# Substitutions in a nanobody against endoribonuclease YbeY

The nanobody covers a patch of YbeY, an endoribonuclease from Candidatus Cloacimonadota, where strands, helices and loops meet. This surface mixes aromatic and aliphatic side chains with polar and acidic ones.

Target sequence: MNYLDFNLVNNTEYEVNENLLLSCAKKILKEELPGKRVELNLLLCDDTVMQNYNRTFRGDDSVTDVLCFNYYDSILETEDKAFPSLYCDIIIDIKQLERQKGTKSMENELIEIFIHSLLHALGYDHIKLEDRLLMEEKEKQYINKIVGDKTSG

Starting nanobody: QVQLVESGGGLVQAGGSLRLSCAASGRTEGIIIVGWFRQAPGKERESVAAIMLIFGRTHYADSVKGRFTISRDNSKNTVYLQMNSLKPEDTAVYYCAALVPGPGGPGTKQYYWGQGTQVTVSS

Structure prediction before any mutation:
Amino acid sequence: MNYLDFNLVNNTEYEVNENLLLSCAKKILKEELPGKRVELNLLLCDDTVMQNYNRTFRGDDSVTDVLCFNYYDSILETEDKAFPSLYCDIIIDIKQLERQKGTKSMENELIEIFIHSLLHALGYDHIKLEDRLLMEEKEKQYINKIVGDKTSG
Amino acid sequence: QVQLVESGGGLVQAGGSLRLSCAASGRTEGIIIVGWFRQAPGKERESVAAIMLIFGRTHYADSVKGRFTISRDNSKNTVYLQMNSLKPEDTAVYYCAALVPGPGGPGTKQYYWGQGTQVTVSS
Repeated sequence: MNYLDFNLVNNTEYEVNENLLLSCAKKILKEELPGKRVELNLLLCDDTVMQNYNRTFRGDDSVTDVLCFNYYDSILETEDKAFPSLYCDIIIDIKQLERQKGTKSMENELIEIFIHSLLHALGYDHIKLEDRLLMEEKEKQYINKIVGDKTSG
Repeated sequence: QVQLVESGGGLVQAGGSLRLSCAASGRTEGIIIVGWFRQAPGKERESVAAIMLIFGRTHYADSVKGRFTISRDNSKNTVYLQMNSLKPEDTAVYYCAALVPGPGGPGTKQYYWGQGTQVTVSS
């Protein structure tokens, strides 16, 4: 729990609830990676910035809703406690979320994308059916915890 | 392909300073981490400092905190290691390395290494 370094850069006009994102990250990482030092960096950006990143890293000139990079077992991991055990970078295009959210609030859409991204960073995937079902179950579990807590408060 | 060239090494008296440079060329847009490493004779290579290029976050080994500073100049595709208050124990070959993530998923990583630059700190 005391091993999460969470950094948010918001390059958009969207008013993000940073404490909600932090609480979400803490709940997921406490269950999925207990006792690890984690640095988690999140950039909220627009289409232009996302297009540049997506071109750079995937060779695709289009936008996407999220890019996520994890460096589990990075060459930077040493016996020296100054380096995190997991380094995760998440880049989210707020304009793309606005277009895809449908009837959801922007806040709920962002939380769902953030949870999805964290689970991918932890090694969940959705290529095989059994893996997809497990990831979807975990996504629903964490979404319900976070969204349910908001509405019960 | 990414090529890294270190420079700035040399001989310095204890207490002195050096600035190392790691110049990157080639397809540098995909680099997301640059790290400095060192290897003394008969010892294993160890991490010294790192800069995460997307967010600008920096990390340092405990043995160099407060003495070394990593920084970057994006206009020159260069990462620097400013080394102050040097000690004989800092004597080593210093290498820079760059991480380019592979397409797709976790665990796919491409590391590029420079040739190294000698730092010798005399007492």

All structures and outcomes here are computed, and none is measured in a laboratory. Numbering runs sequentially along each chain, without an antibody numbering scheme. Every substitution is in the nanobody, and each variant is compared with the baseline, the best design so far.

## Isoleucine 32 to threonine, isoleucine 54 to threonine, phenylalanine 55 to glutamate

Ile32 in CDR1 rests on target Phe57 and Tyr71. In CDR2, Ile54 meets target Tyr53, Phe69 and Ile91, while Phe55 covers target Val9, Asn41, Leu42, Leu43 and Asp89. The predicted effect is strongly negative, and no reliable pose emerges. Polar groups probably suit these largely hydrophobic sites poorly, and glutamate may repel target Asp89.

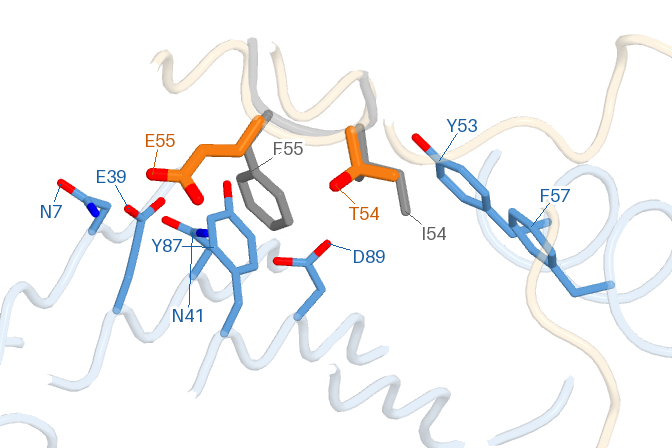
Glu55 and Thr54 on the earlier pose near target Asn41, Tyr53 and Asp89, with old side chains gray, new ones orange and target residues blue. The close-ups each come from a single predicted structure, whose polar contacts are dashed; the text goes by what most predictions agree on, which may be fewer bonds.

## Arginine 57 to glutamine, histidine 59 to arginine, tyrosine 111 to leucine

In CDR2, Arg57 forms salt bridges with target Asp5 and Glu39, while His59 hydrogen-bonds to that glutamate and lies against target Phe83, Pro84 and Tyr87. Tyr111 in CDR3 touches target Ile75. The variant is predicted to diminish binding. Gln57 hydrogen-bonds to target Asn41 and Tyr87, Arg59 pairs with target Glu39, and Leu111 finds no lasting partner. The new bonds apparently cannot offset the lost pairing and packing.

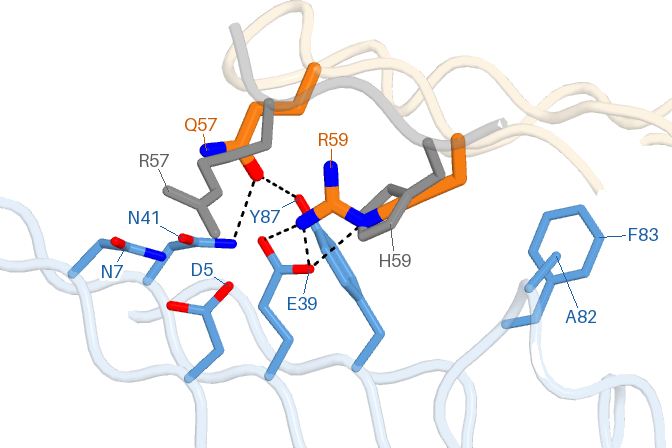
Arg59 and Gln57 near target Asp5, Glu39, Asn41 and Tyr87.

## Glutamate 29 to methionine, isoleucine 54 to arginine, histidine 59 to phenylalanine

Glu29 in CDR1 leans on target Thr56, Ile54 occupies its hydrophobic site, and His59 bonds to target Glu39. Predicted binding falls sharply, leaving no dependable pose. Burying arginine's charge is a plausible cause, though phenylalanine also cannot make histidine's hydrogen bond.

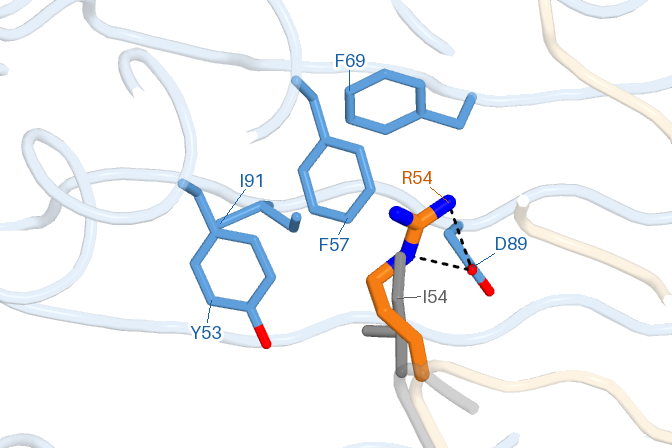
Arg54 with target Tyr53, Phe69 and Ile91.

## Isoleucine 33 to tryptophan, methionine 52 to isoleucine

Ile33 contacts target Tyr71, and Met52 reaches target Leu76 and Tyr87. The predicted effect is negative. Both new residues touch target Tyr71, and Ile52 retains target Tyr87, but neither Ile52 nor the nanobody's Ala50 now reaches target Leu76. The altered shapes may fit less snugly despite remaining hydrophobic.

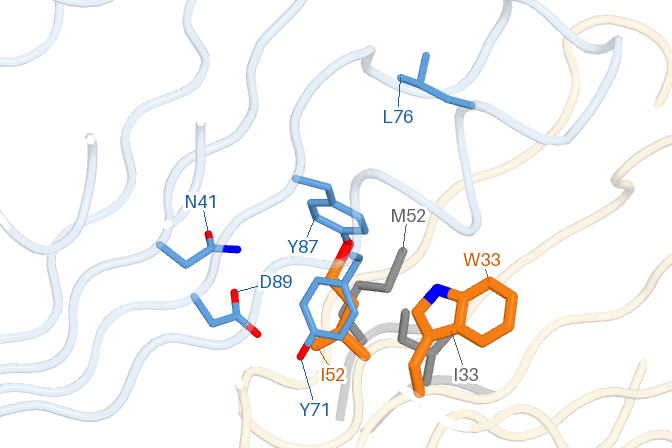
Ile52 and Trp33 beside target Tyr71, Leu76 and Tyr87.

## Phenylalanine 55 to methionine, arginine 57 to lysine, tyrosine 111 to aspartate

Phe55 covers the target's strands, Arg57 pairs with target Asp5 and Glu39, and Tyr111 rests on target Ile75. Predicted binding is essentially unchanged. Met55 still covers target Asn41, Leu42 and Leu43, and Lys57 keeps the salt bridge to target Asp5, although Asp111 sits near the like-charged target Asp73. Preserving hydrophobicity at 55 and positive charge at 57 may explain the tolerance. The starting design remains the baseline.

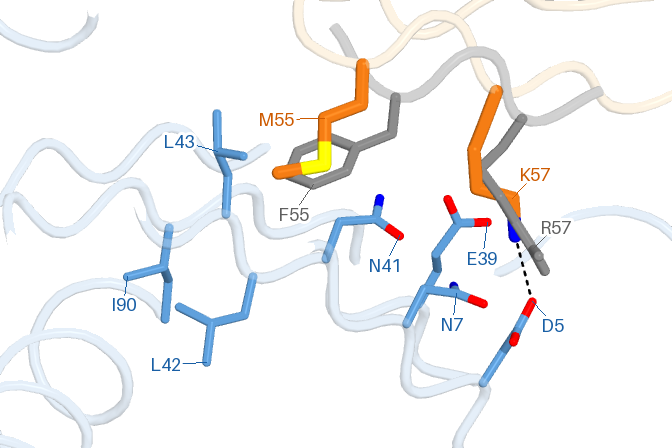
Met55 and Lys57 near target Asp5, Glu39, Leu42 and Leu43.

## Isoleucine 32 to leucine, glycine 104 to asparagine, lysine 109 to leucine

Ile32 lies against target Phe57 and Tyr71. In CDR3, Gly104 has no stable contact, and Lys109 hydrogen-bonds to the backbone of target Tyr72. Together the substitutions are predicted to boost binding. Leu32 additionally reaches target Phe69, Leu109 settles against target Tyr71, and Asn104 remains unengaged. Better packing on these aromatic rings is the likely reason, though individual contributions are unresolved. All three carry forward into the new baseline.

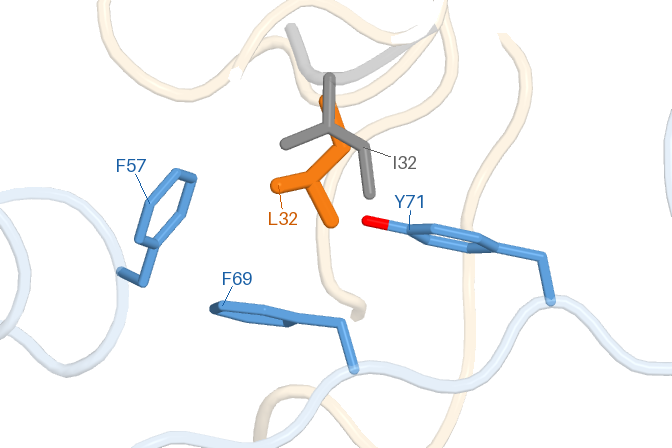
Leu32 with target Phe57, Phe69 and Tyr71.

## Leucine 32 to phenylalanine, isoleucine 54 to asparagine, proline 106 to isoleucine

Leu32, Ile54 and CDR3's Pro106 all touch target Phe69, and the first two also touch target Phe57. The predicted effect is severely negative, with no credible pose. Asparagine probably sits badly among nonpolar rings, and the larger Phe32 may crowd them.

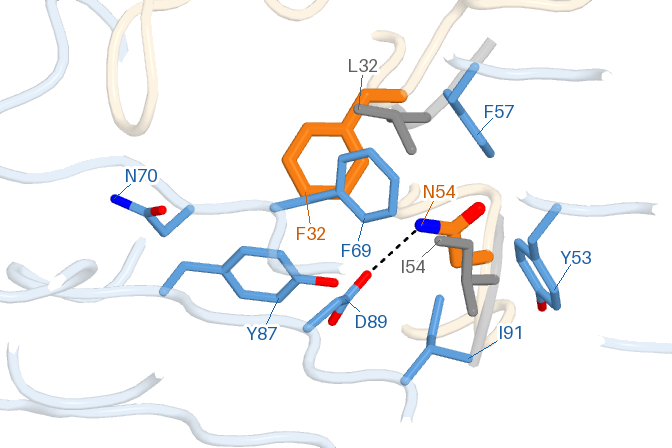
Asn54 and Phe32 near target Tyr53, Phe57 and Phe69.

## Phenylalanine 55 to tyrosine, arginine 57 to histidine, leucine 109 to isoleucine

Phe55 lies over target Leu42 and Leu43, Arg57 pairs with target Asp5 and Glu39, and Leu109 contacts target Tyr71. This combination is predicted to diminish binding greatly, and its placement is uncertain. Histidine, being mostly neutral, likely forfeits the salt bridges, while tyrosine's hydroxyl may be hard to accommodate.

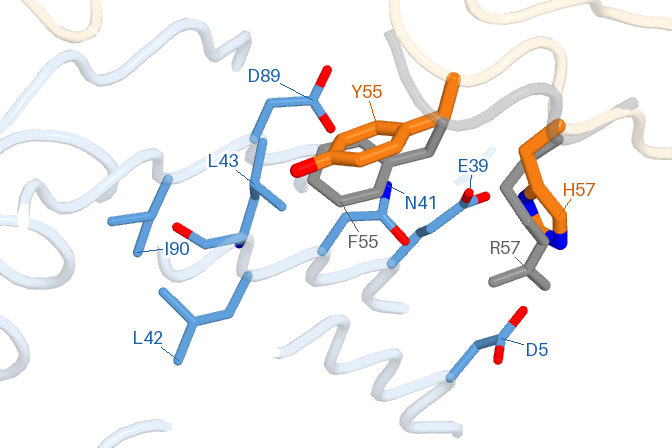
Tyr55 and His57 near target Asp5, Glu39, Leu42 and Leu43.

## Glycine 30 to valine, isoleucine 33 to proline, tyrosine 111 to arginine

Gly30 grazes target Thr56 and Phe57, Ile33 touches target Tyr71, and Tyr111 both packs against target Ile75 and bonds to its backbone. The predicted effect is strongly negative. Val30 meets target Thr56 and Pro33 keeps target Tyr71, but the pose shifts: Ile54 leaves target Tyr53 and Phe57, and Arg111 only skims target Asp73 and Ser74. Proline's backbone restriction may distort CDR1.

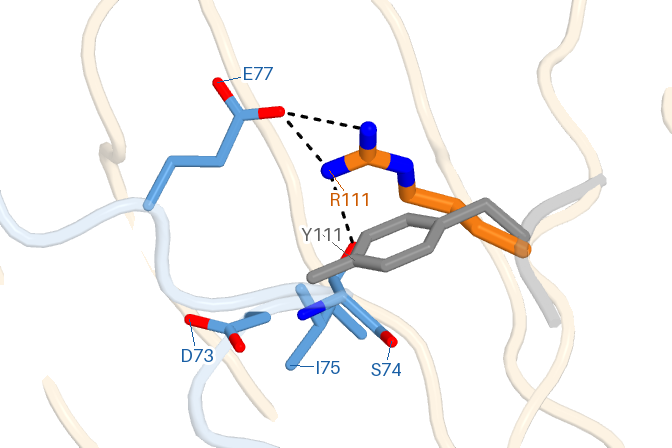
Arg111 near target Asp73, Ser74, Ile75 and Glu77, with the earlier nanobody laid onto the new pose.

## Isoleucine 54 to threonine, leucine 109 to isoleucine

Ile54 nestles among target Tyr53, Phe57, Phe69 and Ile91, and Leu109 rests on target Tyr71. Predicted binding drops steeply, and no trustworthy pose remains. Threonine's smaller, polar side chain is the likelier culprit, although Ile109 also appears in an earlier variant with no settled pose.

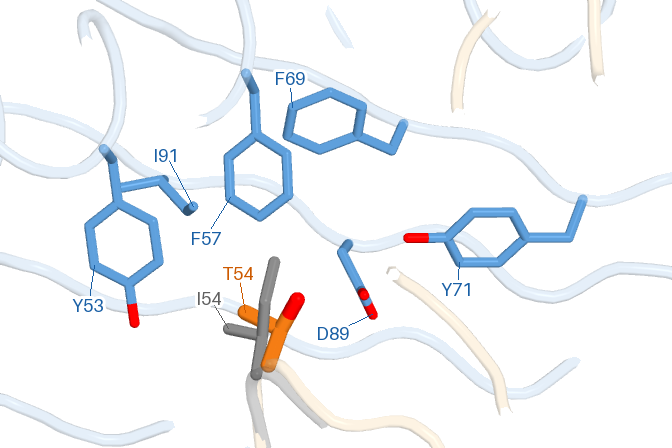
Thr54 with target Tyr53, Phe57, Phe69 and Ile91.

## Proline 106 to histidine, glycine 107 to leucine

Pro106 contacts target Phe69, while Gly107 brushes target Asn70. The predicted effect is neutral, so the baseline stands. His106 has no persistent partner, and Leu107 still only brushes the same asparagine. This stretch of CDR3 seems peripheral.

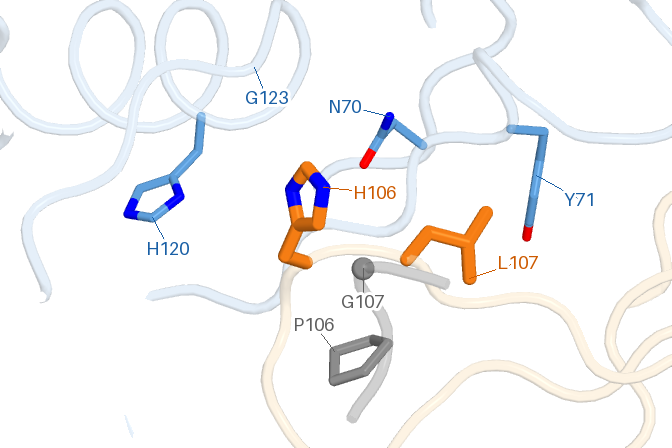
His106 and Leu107 near target Asn70 and Tyr71, with the earlier nanobody laid onto the new pose.

## Isoleucine 33 to leucine, isoleucine 54 to lysine

Ile33 touches target Tyr71, and Ile54 fills the site lined by target Tyr53, Phe57, Phe69 and Ile91. The pair is predicted to diminish binding drastically, yielding no convincing pose. Leucine is a mild substitution, so suspicion falls on lysine's charge in nonpolar surroundings.

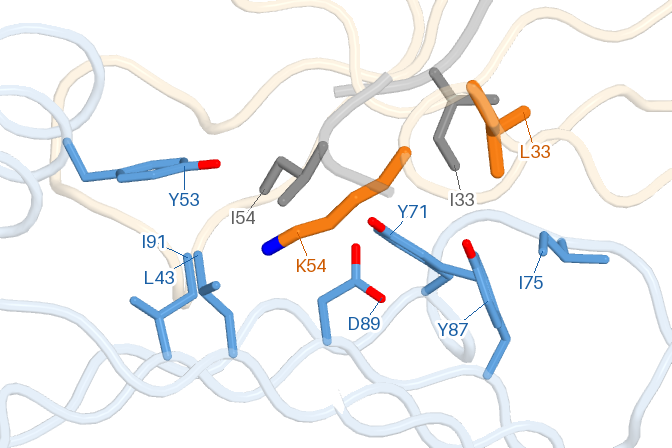
Lys54 and Leu33 near target Tyr53, Tyr71 and Ile91.

## Glycine 35 to tyrosine, histidine 59 to aspartate, tyrosine 111 to phenylalanine

Gly35 has no regular contact, His59 hydrogen-bonds to target Glu39 and Tyr87, and Tyr111 bonds to the backbone of target Ile75. The predicted effect is heavily negative. Asp59 sits near target Glu39, Phe111 loses its hold, and Tyr35 scarcely reaches target Ile75 and Phe83. Charge repulsion and lost hydrogen bonds probably both contribute.

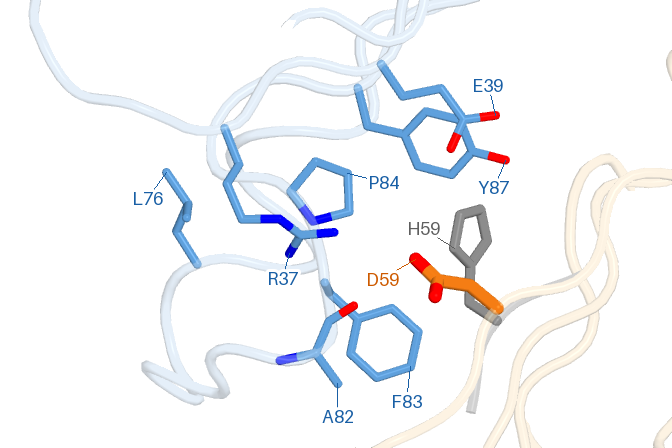
Asp59 near target Glu39, Phe83, Pro84 and Tyr87.

## Glycine 30 to isoleucine, tyrosine 111 to arginine

Gly30 makes only glancing contact with target Thr56 and Phe57, while Tyr111 holds target Ile75. These substitutions are predicted to boost binding, and both join the baseline. Ile30 packs against target Thr56. Arg111 keeps the hydrogen bond to the target Ile75 backbone and forms a salt bridge with target Glu77, as does the nanobody's framework Arg45. Charge complementarity and added packing plausibly explain the gain. Arg111 misses this glutamate in the shifted Pro33 variant, so any benefit seems to depend on the pose.

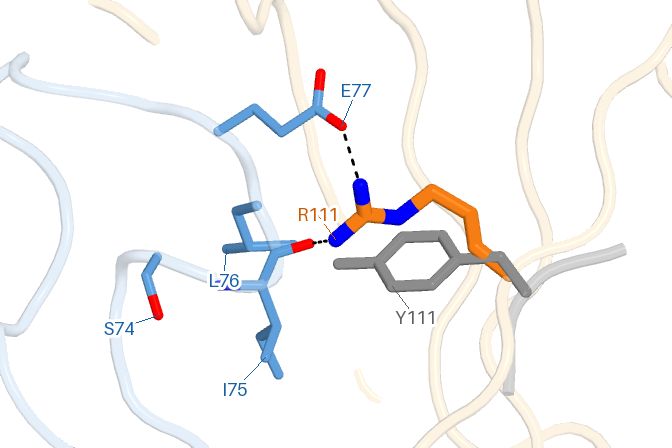
Arg111 with target Ser74, Ile75, Leu76 and Glu77.

## Leucine 32 to serine, leucine 99 to threonine

Leu32 lies against target Phe57 and Phe69, and Leu99 in CDR3 against target Ile75. A large negative effect is predicted. Ser32 hydrogen-bonds to target Tyr71 but leaves both phenylalanines, and Thr99 hardly reaches its former partner. The new bond seemingly cannot repay the lost hydrophobic contact.

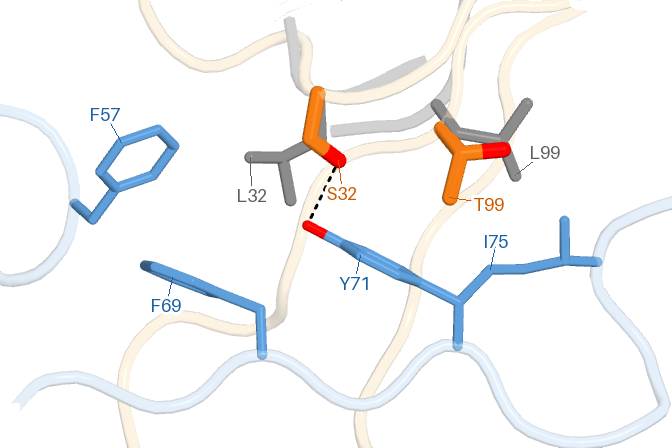
Ser32 and Thr99 near target Phe57, Phe69, Tyr71 and Ile75.

## Leucine 32 to valine, isoleucine 54 to valine, arginine 111 to tryptophan

Leu32 and Ile54 share target Phe69, and Arg111 pairs with target Glu77. The variant is predicted to diminish binding substantially. In a shifted pose, Val32 touches target Phe57 and Tyr71, Val54 retains only target Tyr53, and Trp111 bonds to the backbone of target Ser74. Valine may be too short at these sites, and the salt bridges to target Glu77 also disappear.

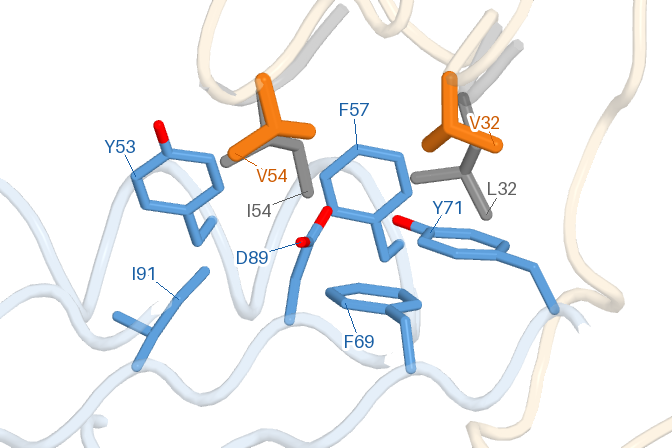
Val54 and Val32 with target Tyr53, Phe57, Phe69 and Ile91.

## Leucine 32 to phenylalanine, arginine 111 to threonine

Leu32 contacts target Phe57 and Phe69, while Arg111 engages target Ile75 and Glu77. Predicted binding is much weaker. Phe32 keeps both rings and adds target Tyr71, but the nanobody's Ile54 loses target Ile91. Thr111 just grazes target Ile75, and neither it nor Arg45 pairs with target Glu77. Lost charge pairing, perhaps with crowding by Phe32, may outweigh the added contact.

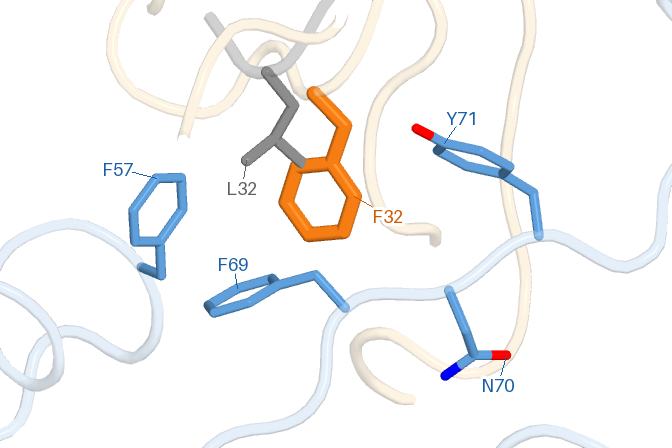
Phe32 with target Phe57, Phe69 and Tyr71.

## Proline 106 to isoleucine, arginine 111 to tyrosine

Pro106 rests on target Arg58 and Phe69, and Arg111 forms its salt bridge with target Glu77. The predicted effect is negative. Ile106 preserves proline's contacts and Tyr111 holds target Ile75, but the target Glu77 salt bridges vanish, as does the packing of the nanobody's Ile30 on target Thr56. This points toward the reversion at 111, without isolating it.

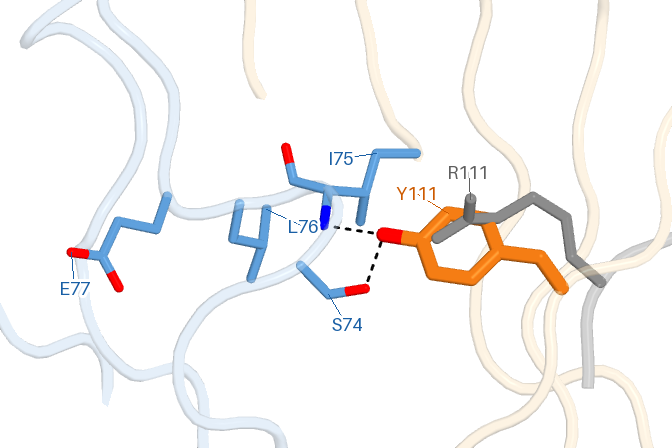
Tyr111 with target Ser74, Ile75, Leu76 and Glu77.

## The resulting nanobody

The best design combines glycine 30 to isoleucine, isoleucine 32 to leucine, glycine 104 to asparagine, lysine 109 to leucine and tyrosine 111 to arginine. It is predicted to bind far better than the start, with a confidently modelled interface.

Final sequence: QVQLVESGGGLVQAGGSLRLSCAASGRTEIILIVGWFRQAPGKERESVAAIMLIFGRTHYADSVKGRFTISRDNSKNTVYLQMNSLKPEDTAVYYCAALVPGPNGPGTLQRYWGQGTQVTVSS

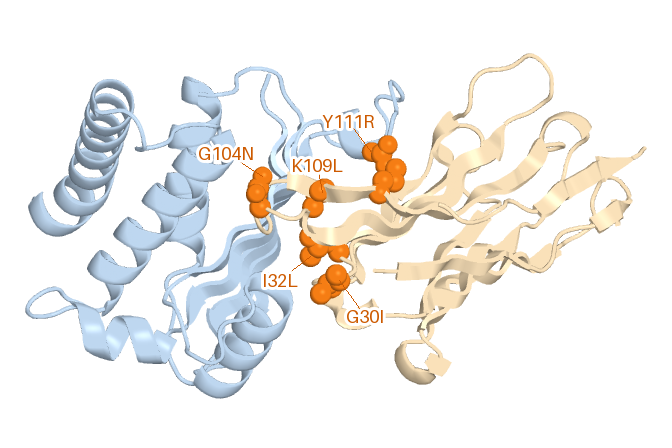
The final complex, with YbeY pale blue, the nanobody pale orange and side chains that differ from the start as orange spheres.

## What this target wants from a binder

The predictions favor a hydrophobic center. The nanobody's Ile54 meets target Tyr53, Phe69 and Ile91, and every variant replacing it fares far worse, though always alongside other substitutions. Leucine is favored at nanobody position 32, against target Phe57 and Phe69, and at 99 and 109, around target Ile75 and Tyr71. Position 55 suits phenylalanine or possibly methionine, and Ile30 adds packing on target Thr56.

Around that center, the predictions favor partners for the target's acids: a positive side chain at nanobody position 57 for target Asp5 and Glu39, His59 for target Glu39, and Arg111 for target Glu77. They disfavor polar or charged residues at nanobody positions 32, 54 and 55, valine or phenylalanine at 32, valine at 54, proline at 33 and an acid at 59.